Researcher: The binder covers a short helix, neighbouring loops and a patch of strands on a bacterial pleckstrin homology domain-containing protein from Aurantimicrobium. It is an antibody Fv, with each chain numbered sequentially.

The target is: MPVVTLTNSTLHVEMSFWERVGSLSSNISIPLTSVVHATDDPTFIRHGLGFRVGGTGMPGFIAEGHFRKNGNRIFANWRRGEQVIVIELQGQKWDKLAIGCTDAKALATEINTAIAGLANN

The starting design is: VH: QVQLVQSGAEVKKPGASVKVSCKASGYTFTDSYINWVRQAPGQGLEWMGWINNDSGRTNYAQKVQGRVTMTADTSTSTAYMDLRSLRSDDTAVYYCARLGEYEDDDDSLIIDVWGQGTTVTVSS VL: DIVMTQTPLSLSVTPGQPASISCKSSQSLEEINPDTGLYWYLQKPGQPPQLLIYEVSNRFSGVPDRFSGSGSGTDFTLKISRVEAEDVGIYYCMQRADLPLTFGQGTKVEIK

Co-folded model of the target and the binder:
Amino acid sequence: MPVVTLTNSTLHVEMSFWERVGSLSSNISIPLTSVVHATDDPTFIRHGLGFRVGGTGMPGFIAEGHFRKNGNRIFANWRRGEQVIVIELQGQKWDKLAIGCTDAKALATEINTAIAGLANN
Amino acid sequence: QVQLVQSGAEVKKPGASVKVSCKASGYTFTDSYINWVRQAPGQGLEWMGWINNDSGRTNYAQKVQGRVTMTADTSTSTAYMDLRSLRSDDTAVYYCARLGEYEDDDDSLIIDVWGQGTTVTVSS
Amino acid sequence: DIVMTQTPLSLSVTPGQPASISCKSSQSLEEINPDTGLYWYLQKPGQPPQLLIYEVSNRFSGVPDRFSGSGSGTDFTLKISRVEAEDVGIYYCMQRADLPLTFGQGTKVEIK
């Protein structure tokens, strides 16, 4: 399962070897100033990804790779049984990240709190 | 020393099957994928597919259209490629190649170690 | 499938002179996958391929610094600043932006 962390002013998505091969991607680092907001959207994997342009997957079980929907560039790394956090970006290689996690609501709160903290500084 | 050692050359008739083995040594076999790549005489390299040696999950090139099965035996650290319904245009050298991460750049995915190749000849 | 096209297909070089090999993809690799997965391999006579360059421009362990890679989008180049006798063989580019993994058709490098 990918690990989403906040370090100073950077959002990190750290993936295992298996998750990097499956998505054909390296680990991701995004400045928090490029993060618009984060949401826990349990339907996103089924309804929000669009079509895959790179990576691997097994529909209903694994979403791993690079997706396109309505001009949006979407990276997903999720497996059945995980919750999903959806992270909206600006000015980056992707417009959205859809990442498997254990507690999407808590993680969304943590990220959105950190974004709000940047605005007060 | 990291090594991939393949089974010996095969001569087959059209319609037969061939199973090529690829024995890994010098590293933890279940920490990698094995790719299968073939090269017809005088031709370039063609990726056939890969297997996750831990889960057994595979992805195959469409051109081998369900004629291929890739397996991994973790107890012997050996990957296998089984190609069925052989045709004369399957005549090639078949390579196995390890997909892993580069030690000096652990975020980077590389295909670094190749077997010596197995010549498969399909003729009437 | 992403088609990789190499030029030239054959190159005859005087020892010590530079060589340059072009690889073009049918689609922008960065637009498919921002982690530009472009690789260069050398297949010496009678040997399996060996990795030279990973992710466009990074030399693999033990690869001499006379080899350099560059490019972006659809256009990629391998340069050999001074060709030596040991550099003879067939050079392939390979993309990892999407499956299936695909190779260029190869560039044969020979010494005059």

Modeller: Every structure and binding outcome here is computed, and none is measured. Initially, the heavy-chain loops surround target helix residues F17, W18, R20 and V21. The light-chain loops meet target L24 to S26 and reach H66, R68, K93 and W94.

Researcher: Is binding preserved, improved or reduced following light-chain I32->W, R96->Y and D98->L?

Modeller: Greatly reduced, in the prediction. Light-chain R96 originally hydrogen-bonds to the target L24 backbone, D98 rests against target G54, and I32 grazes target V53. The mutant has no reliable pose, so its contacts are unknown.

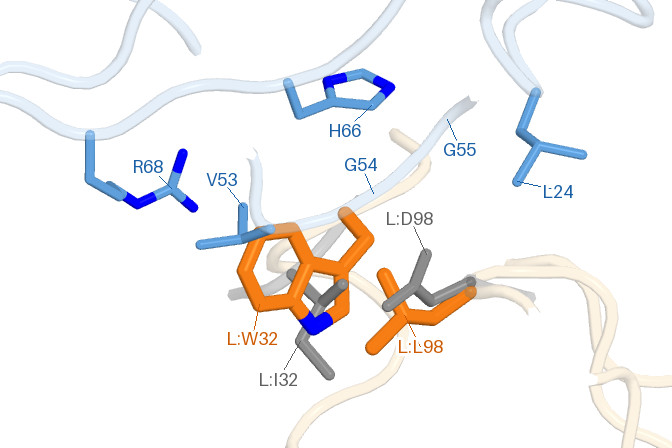
Light-chain I32->W and D98->L are laid onto the earlier pose near target V53 and G54, with old side chains gray, new ones orange and target residues blue. The close-ups each come from a single predicted structure, whose polar contacts are dashed; the text goes by what most predictions agree on, which may be fewer bonds.

Researcher: Tighter or looser binding after heavy-chain L99->I and D107->I with light-chain D98->Q?

Modeller: Tighter, as modelled, making this the running best. Heavy-chain I99 touches target F17 as well as V21, and light-chain Q98 trades contact with target G54 for a hydrogen bond to the V53 backbone. These gains may outweigh losing heavy-chain D107's salt bridge to target R20, though no substitution is isolated.

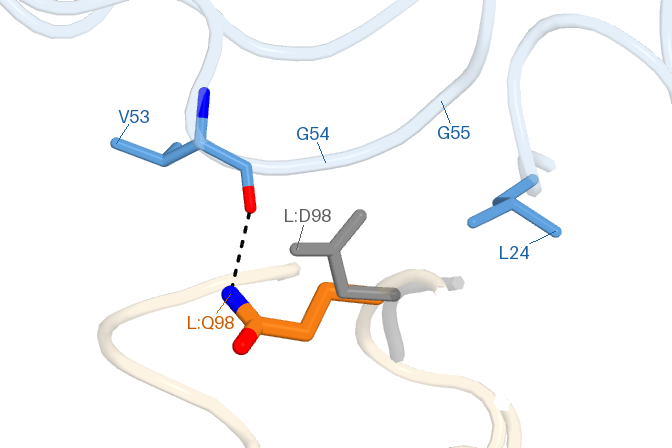
Light-chain D98->Q is shown beside target V53 and G54.

Researcher: Characterise the binding outcome of heavy-chain R57->V and D106->Y with light-chain I32->R.

Modeller: Severely impaired binding is predicted, with no dependable pose. The original residues make little contact, so lost interactions hardly explain it. Light-chain R32 could repel nearby target R68, but that is conjecture.

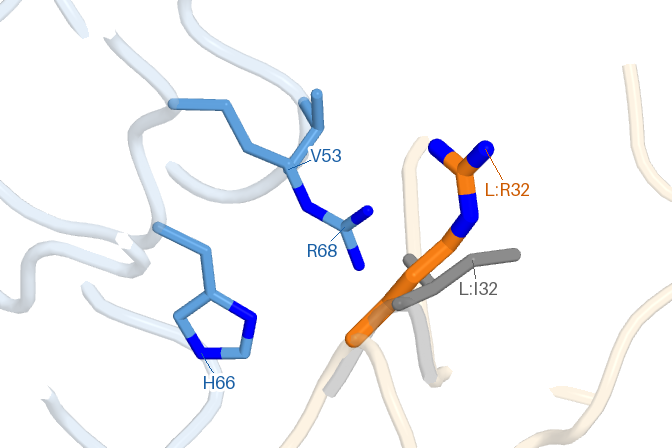
Light-chain I32->R is shown near target V53, H66 and R68.

Researcher: What is the expected affinity change for light-chain R96->I?

Modeller: A predicted decrease. Isoleucine cannot donate arginine's side-chain hydrogen bond to the target L24 backbone, and only brushes that residue. Light-chain L99 also loses its contact with target L24. The position seems to suit a longer, polar side chain.

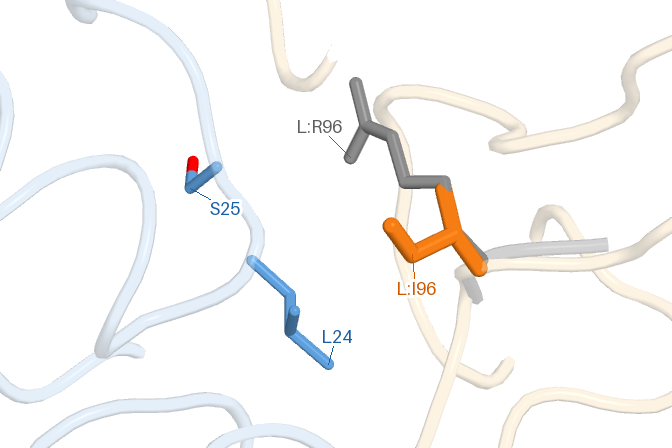
Light-chain R96->I is shown beside target L24 and S25.

Researcher: Is binding diminished with light-chain P34->R?

Modeller: Yes, sharply, in the model. Proline lies against target K93 and W94, whereas arginine turns to target N27 and I28. Light-chain E31 and N33 lose their hydrogen bonds to target R68 and H66, respectively. Proline's rigid ring probably holds this loop in shape.

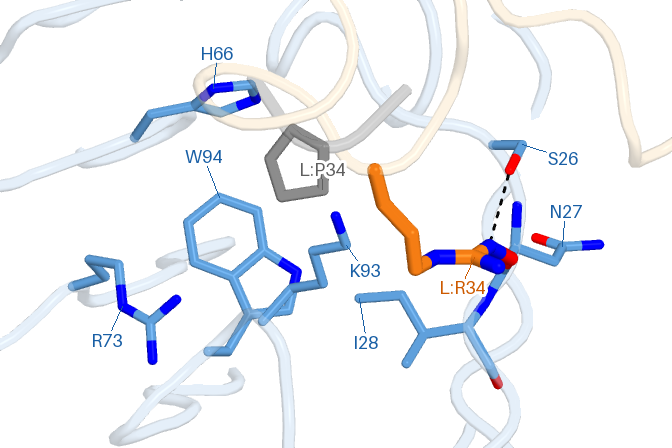
Light-chain P34->R is shown with target N27, I28, K93 and W94.

Researcher: Do heavy-chain N52->D and light-chain E31->D and I32->M preserve, improve or reduce binding?

Modeller: They reduce predicted binding greatly. In the running best, heavy-chain N52 lies against target W18, and light-chain E31 bonds through its backbone to target R68. The substitutions look conservative, yet no trustworthy pose emerges to explain the loss.

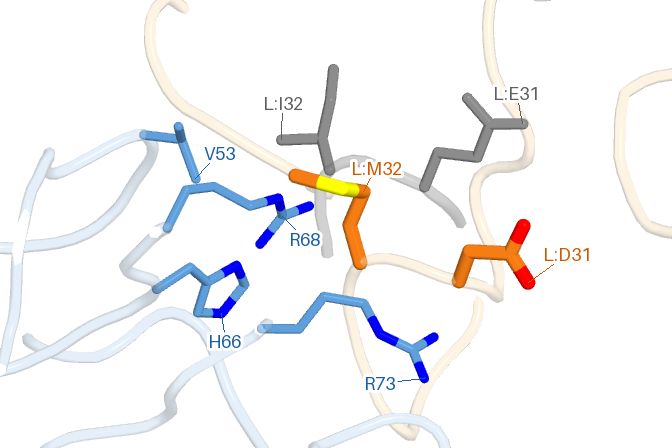
Light-chain I32->M and E31->D are shown near target V53, H66 and R68.

Researcher: Tighter or looser after heavy-chain D31->I and Y33->T with light-chain D35->S?

Modeller: Looser, by prediction. Heavy-chain Y33 spans target F17, W18 and V21, while threonine reaches only W18, although heavy-chain I31 picks up F17. Light-chain S35 bonds to target S25 in place of aspartate's bonds to S26. Either rearrangement could contribute.

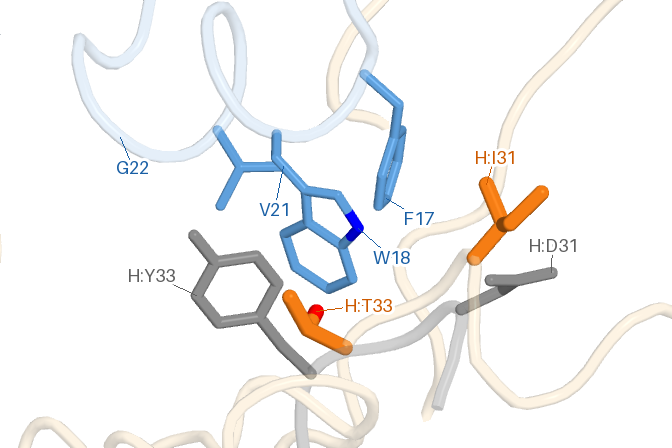
Heavy-chain Y33->T and D31->I are shown beside target F17, W18 and V21.

Researcher: How would you characterise binding with heavy-chain R57->Y and D106->G plus light-chain R96->F?

Modeller: Badly impaired in the calculation, without a credible pose. The two heavy-chain residues contribute little contact beforehand. Phenylalanine cannot reproduce light-chain R96's hydrogen bond to target L24, which may be part of the cause.

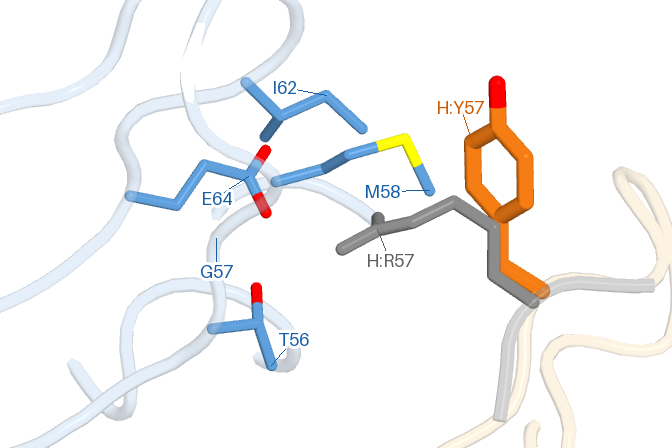
Heavy-chain R57->Y is shown near target T56, I62 and E64.

Researcher: What affinity change is expected for heavy-chain Y33->I?

Modeller: A decrease is expected. Isoleucine keeps target W18 and V21 but loses F17. Hydrophobicity alone seems insufficient here, and tyrosine's broad ring probably covers the helix face better.

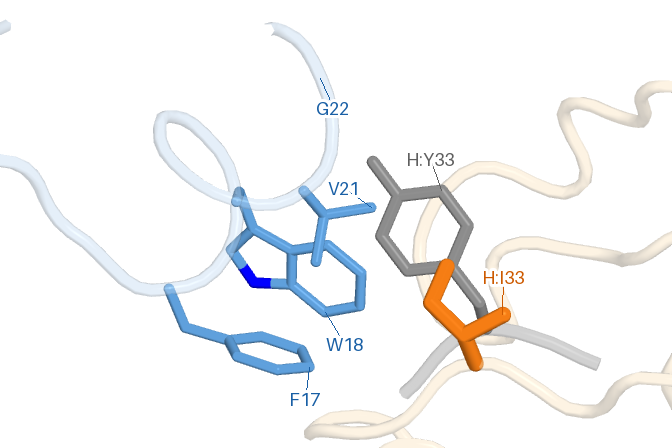
Heavy-chain Y33->I is shown against target F17, W18 and V21.

Researcher: Is binding diminished by heavy-chain S32->L and D54->N with light-chain D35->K?

Modeller: Yes, the prediction falls steeply and gives no reliable pose. Beforehand, heavy-chain S32 skims the helix, D54 contacts target W18, and light-chain D35 hydrogen-bonds to target S26. Lysine cannot accept hydrogen bonds as aspartate does, though its share of the loss is unknown.

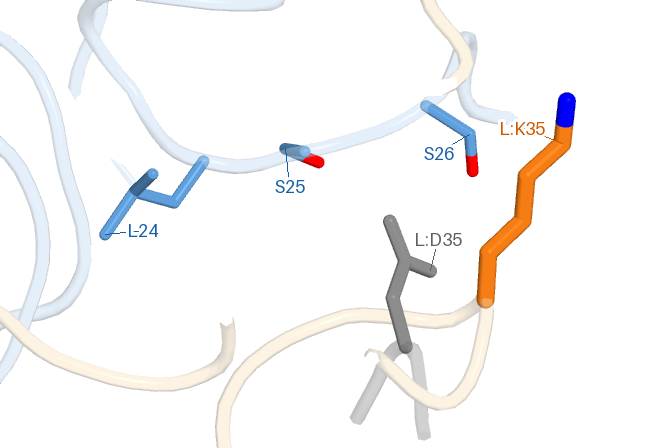
Light-chain D35->K is laid onto the earlier pose beside target L24, S25 and S26.

Researcher: Is binding preserved, improved or reduced following heavy-chain N52->L, R57->M and I107->T?

Modeller: Much reduced, computationally. Heavy-chain M57 settles against target I62, but L52 gives up asparagine's contact with target W18, and position 107 still lacks a steady partner. Heavy-chain Y33 also loses target F17, and light-chain N33 its bond to target H66, suggesting a wider disturbance.

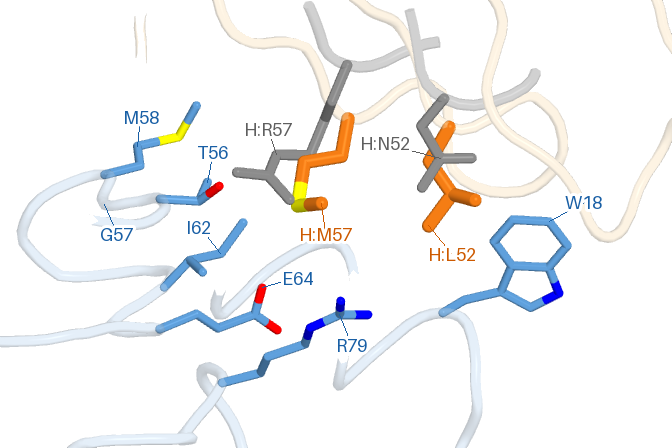
Heavy-chain R57->M and N52->L are shown with target W18, I62 and R79.

Researcher: Tighter or looser with heavy-chain N59->I and light-chain E31->K and L99->F?

Modeller: Far looser, the model says. Heavy-chain I59 makes fuller contact with target T56, light-chain F99 adds target G55 to L24, and light-chain K31 retains the backbone bond to target R68. These contacts do not explain the drop, though lysine near that arginine may be unfavorable.

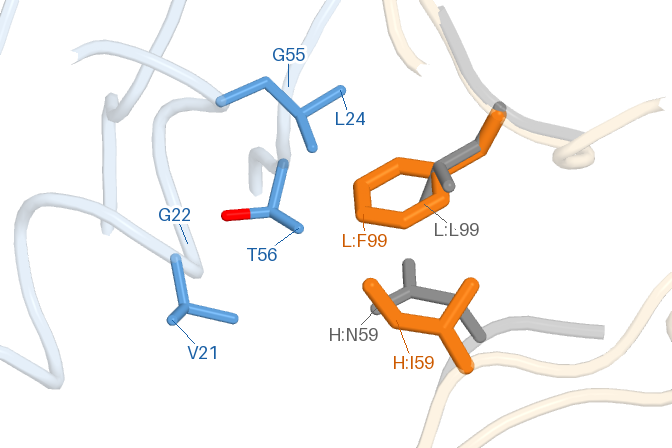
Light-chain L99->F and heavy-chain N59->I are shown near target L24, G55 and T56.

Researcher: Characterise the outcome of heavy-chain E101->N with light-chain D35->T and R96->K.

Modeller: Improved predicted binding, so this becomes the running best. Heavy-chain N101 keeps contact with target F17. Light-chain K96 rests on target L24 without arginine's hydrogen bond, while T35 leaves target S26, bonds to the L24 backbone and touches S25 and W94. Heavy-chain D106, I107 and S108 newly engage target N27, R20 and L24, respectively, so a better-seated loop may explain the gain.

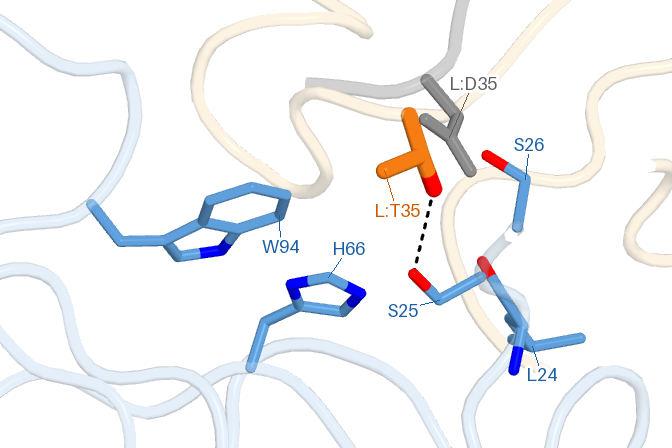
Light-chain D35->T is shown among target L24, S25, S26 and W94.

Researcher: What is the expected affinity change for light-chain T35->D?

Modeller: A predicted increase, and the mutant becomes the running best. Aspartate gives up threonine's contacts with target L24 and W94 but regains hydrogen bonds to the S26 backbone and side chain, which probably suit its carboxylate. The preceding gain therefore appears to come from the other substitutions, together or singly.

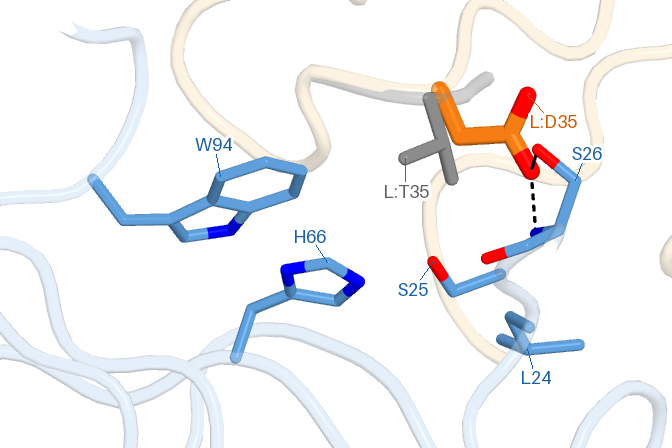
Light-chain T35->D is shown among target L24, S25, S26 and W94.

Researcher: Is binding diminished with heavy-chain I107->F and light-chain P34->I and L99->W?

Modeller: Yes, heavily, as predicted, and no pose is dependable. Heavy-chain I107 otherwise bonds through its backbone to target R20, and light-chain L99 contacts target L24. Larger rings might crowd these sites, and replacing light-chain P34 may again unsettle the loop by target K93 and W94.

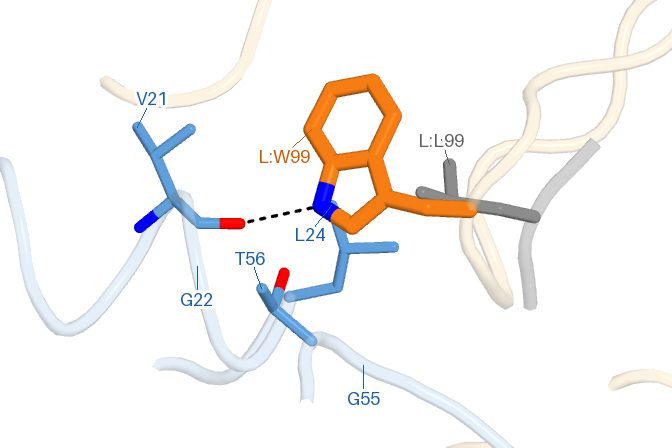
Light-chain L99->W is shown near target V21, L24 and G55.

Researcher: Is binding preserved, improved or reduced after heavy-chain S108->I with light-chain I32->P and A97->S?

Modeller: Strongly reduced in the prediction, with no convincing pose. Heavy-chain S108 sits against target L24 and S25 and shares a backbone bond with V21, perhaps leaving little room for isoleucine. Light-chain I32 now contacts target V53 and bonds through its backbone to R68, an arrangement proline could distort. Light-chain A97 makes only faint contact.

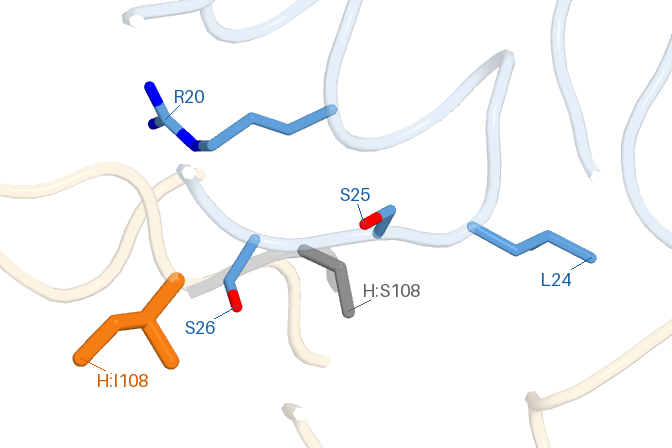
Heavy-chain S108->I is laid onto the earlier pose near target R20, L24 and S25.

Researcher: Which design is best overall?

Modeller: The one carrying heavy-chain L99->I, E101->N and D107->I with light-chain R96->K and D98->Q. It is predicted to bind far better than the start, with a confidently modelled interface.

Its sequence is: VH: QVQLVQSGAEVKKPGASVKVSCKASGYTFTDSYINWVRQAPGQGLEWMGWINNDSGRTNYAQKVQGRVTMTADTSTSTAYMDLRSLRSDDTAVYYCARIGNYEDDDISLIIDVWGQGTTVTVSS VL: DIVMTQTPLSLSVTPGQPASISCKSSQSLEEINPDTGLYWYLQKPGQPPQLLIYEVSNRFSGVPDRFSGSGSGTDFTLKISRVEAEDVGIYYCMQKAQLPLTFGQGTKVEIK

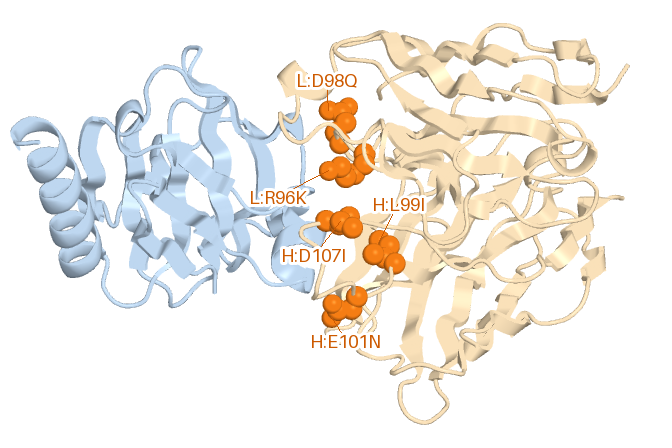
The final complex shows the target in pale blue, the binder in pale orange and side chains differing from the start as orange spheres.

Researcher: What does this target want from a binder?

Modeller: The predictions favor broad nonpolar cover over target F17, W18 and V21, from aromatic heavy-chain Y33 and W50 and aliphatic I99, with N52 and D54 flanking W18. Heavy-chain I107 and small S108 supply backbone hydrogen bonds to the helix, and the starting salt bridges to target R20 appear dispensable.

Elsewhere they favor well-placed hydrogen bonds: light-chain D35 to target S26, N33 to H66, Q98 to the V53 backbone, and a long, positive side chain at 96 to the L24 backbone, which lysine makes in the final design. Light-chain P34 supplies a rigid ring against target K93 and W94.

Avoid shrinking heavy-chain Y33, replacing light-chain P34 or D35, or making light-chain 96 hydrophobic. Extra bulk or positive charge around light-chain 31 and 32, and large rings at light-chain 99, also look unfavorable, though that evidence comes only from combined substitutions.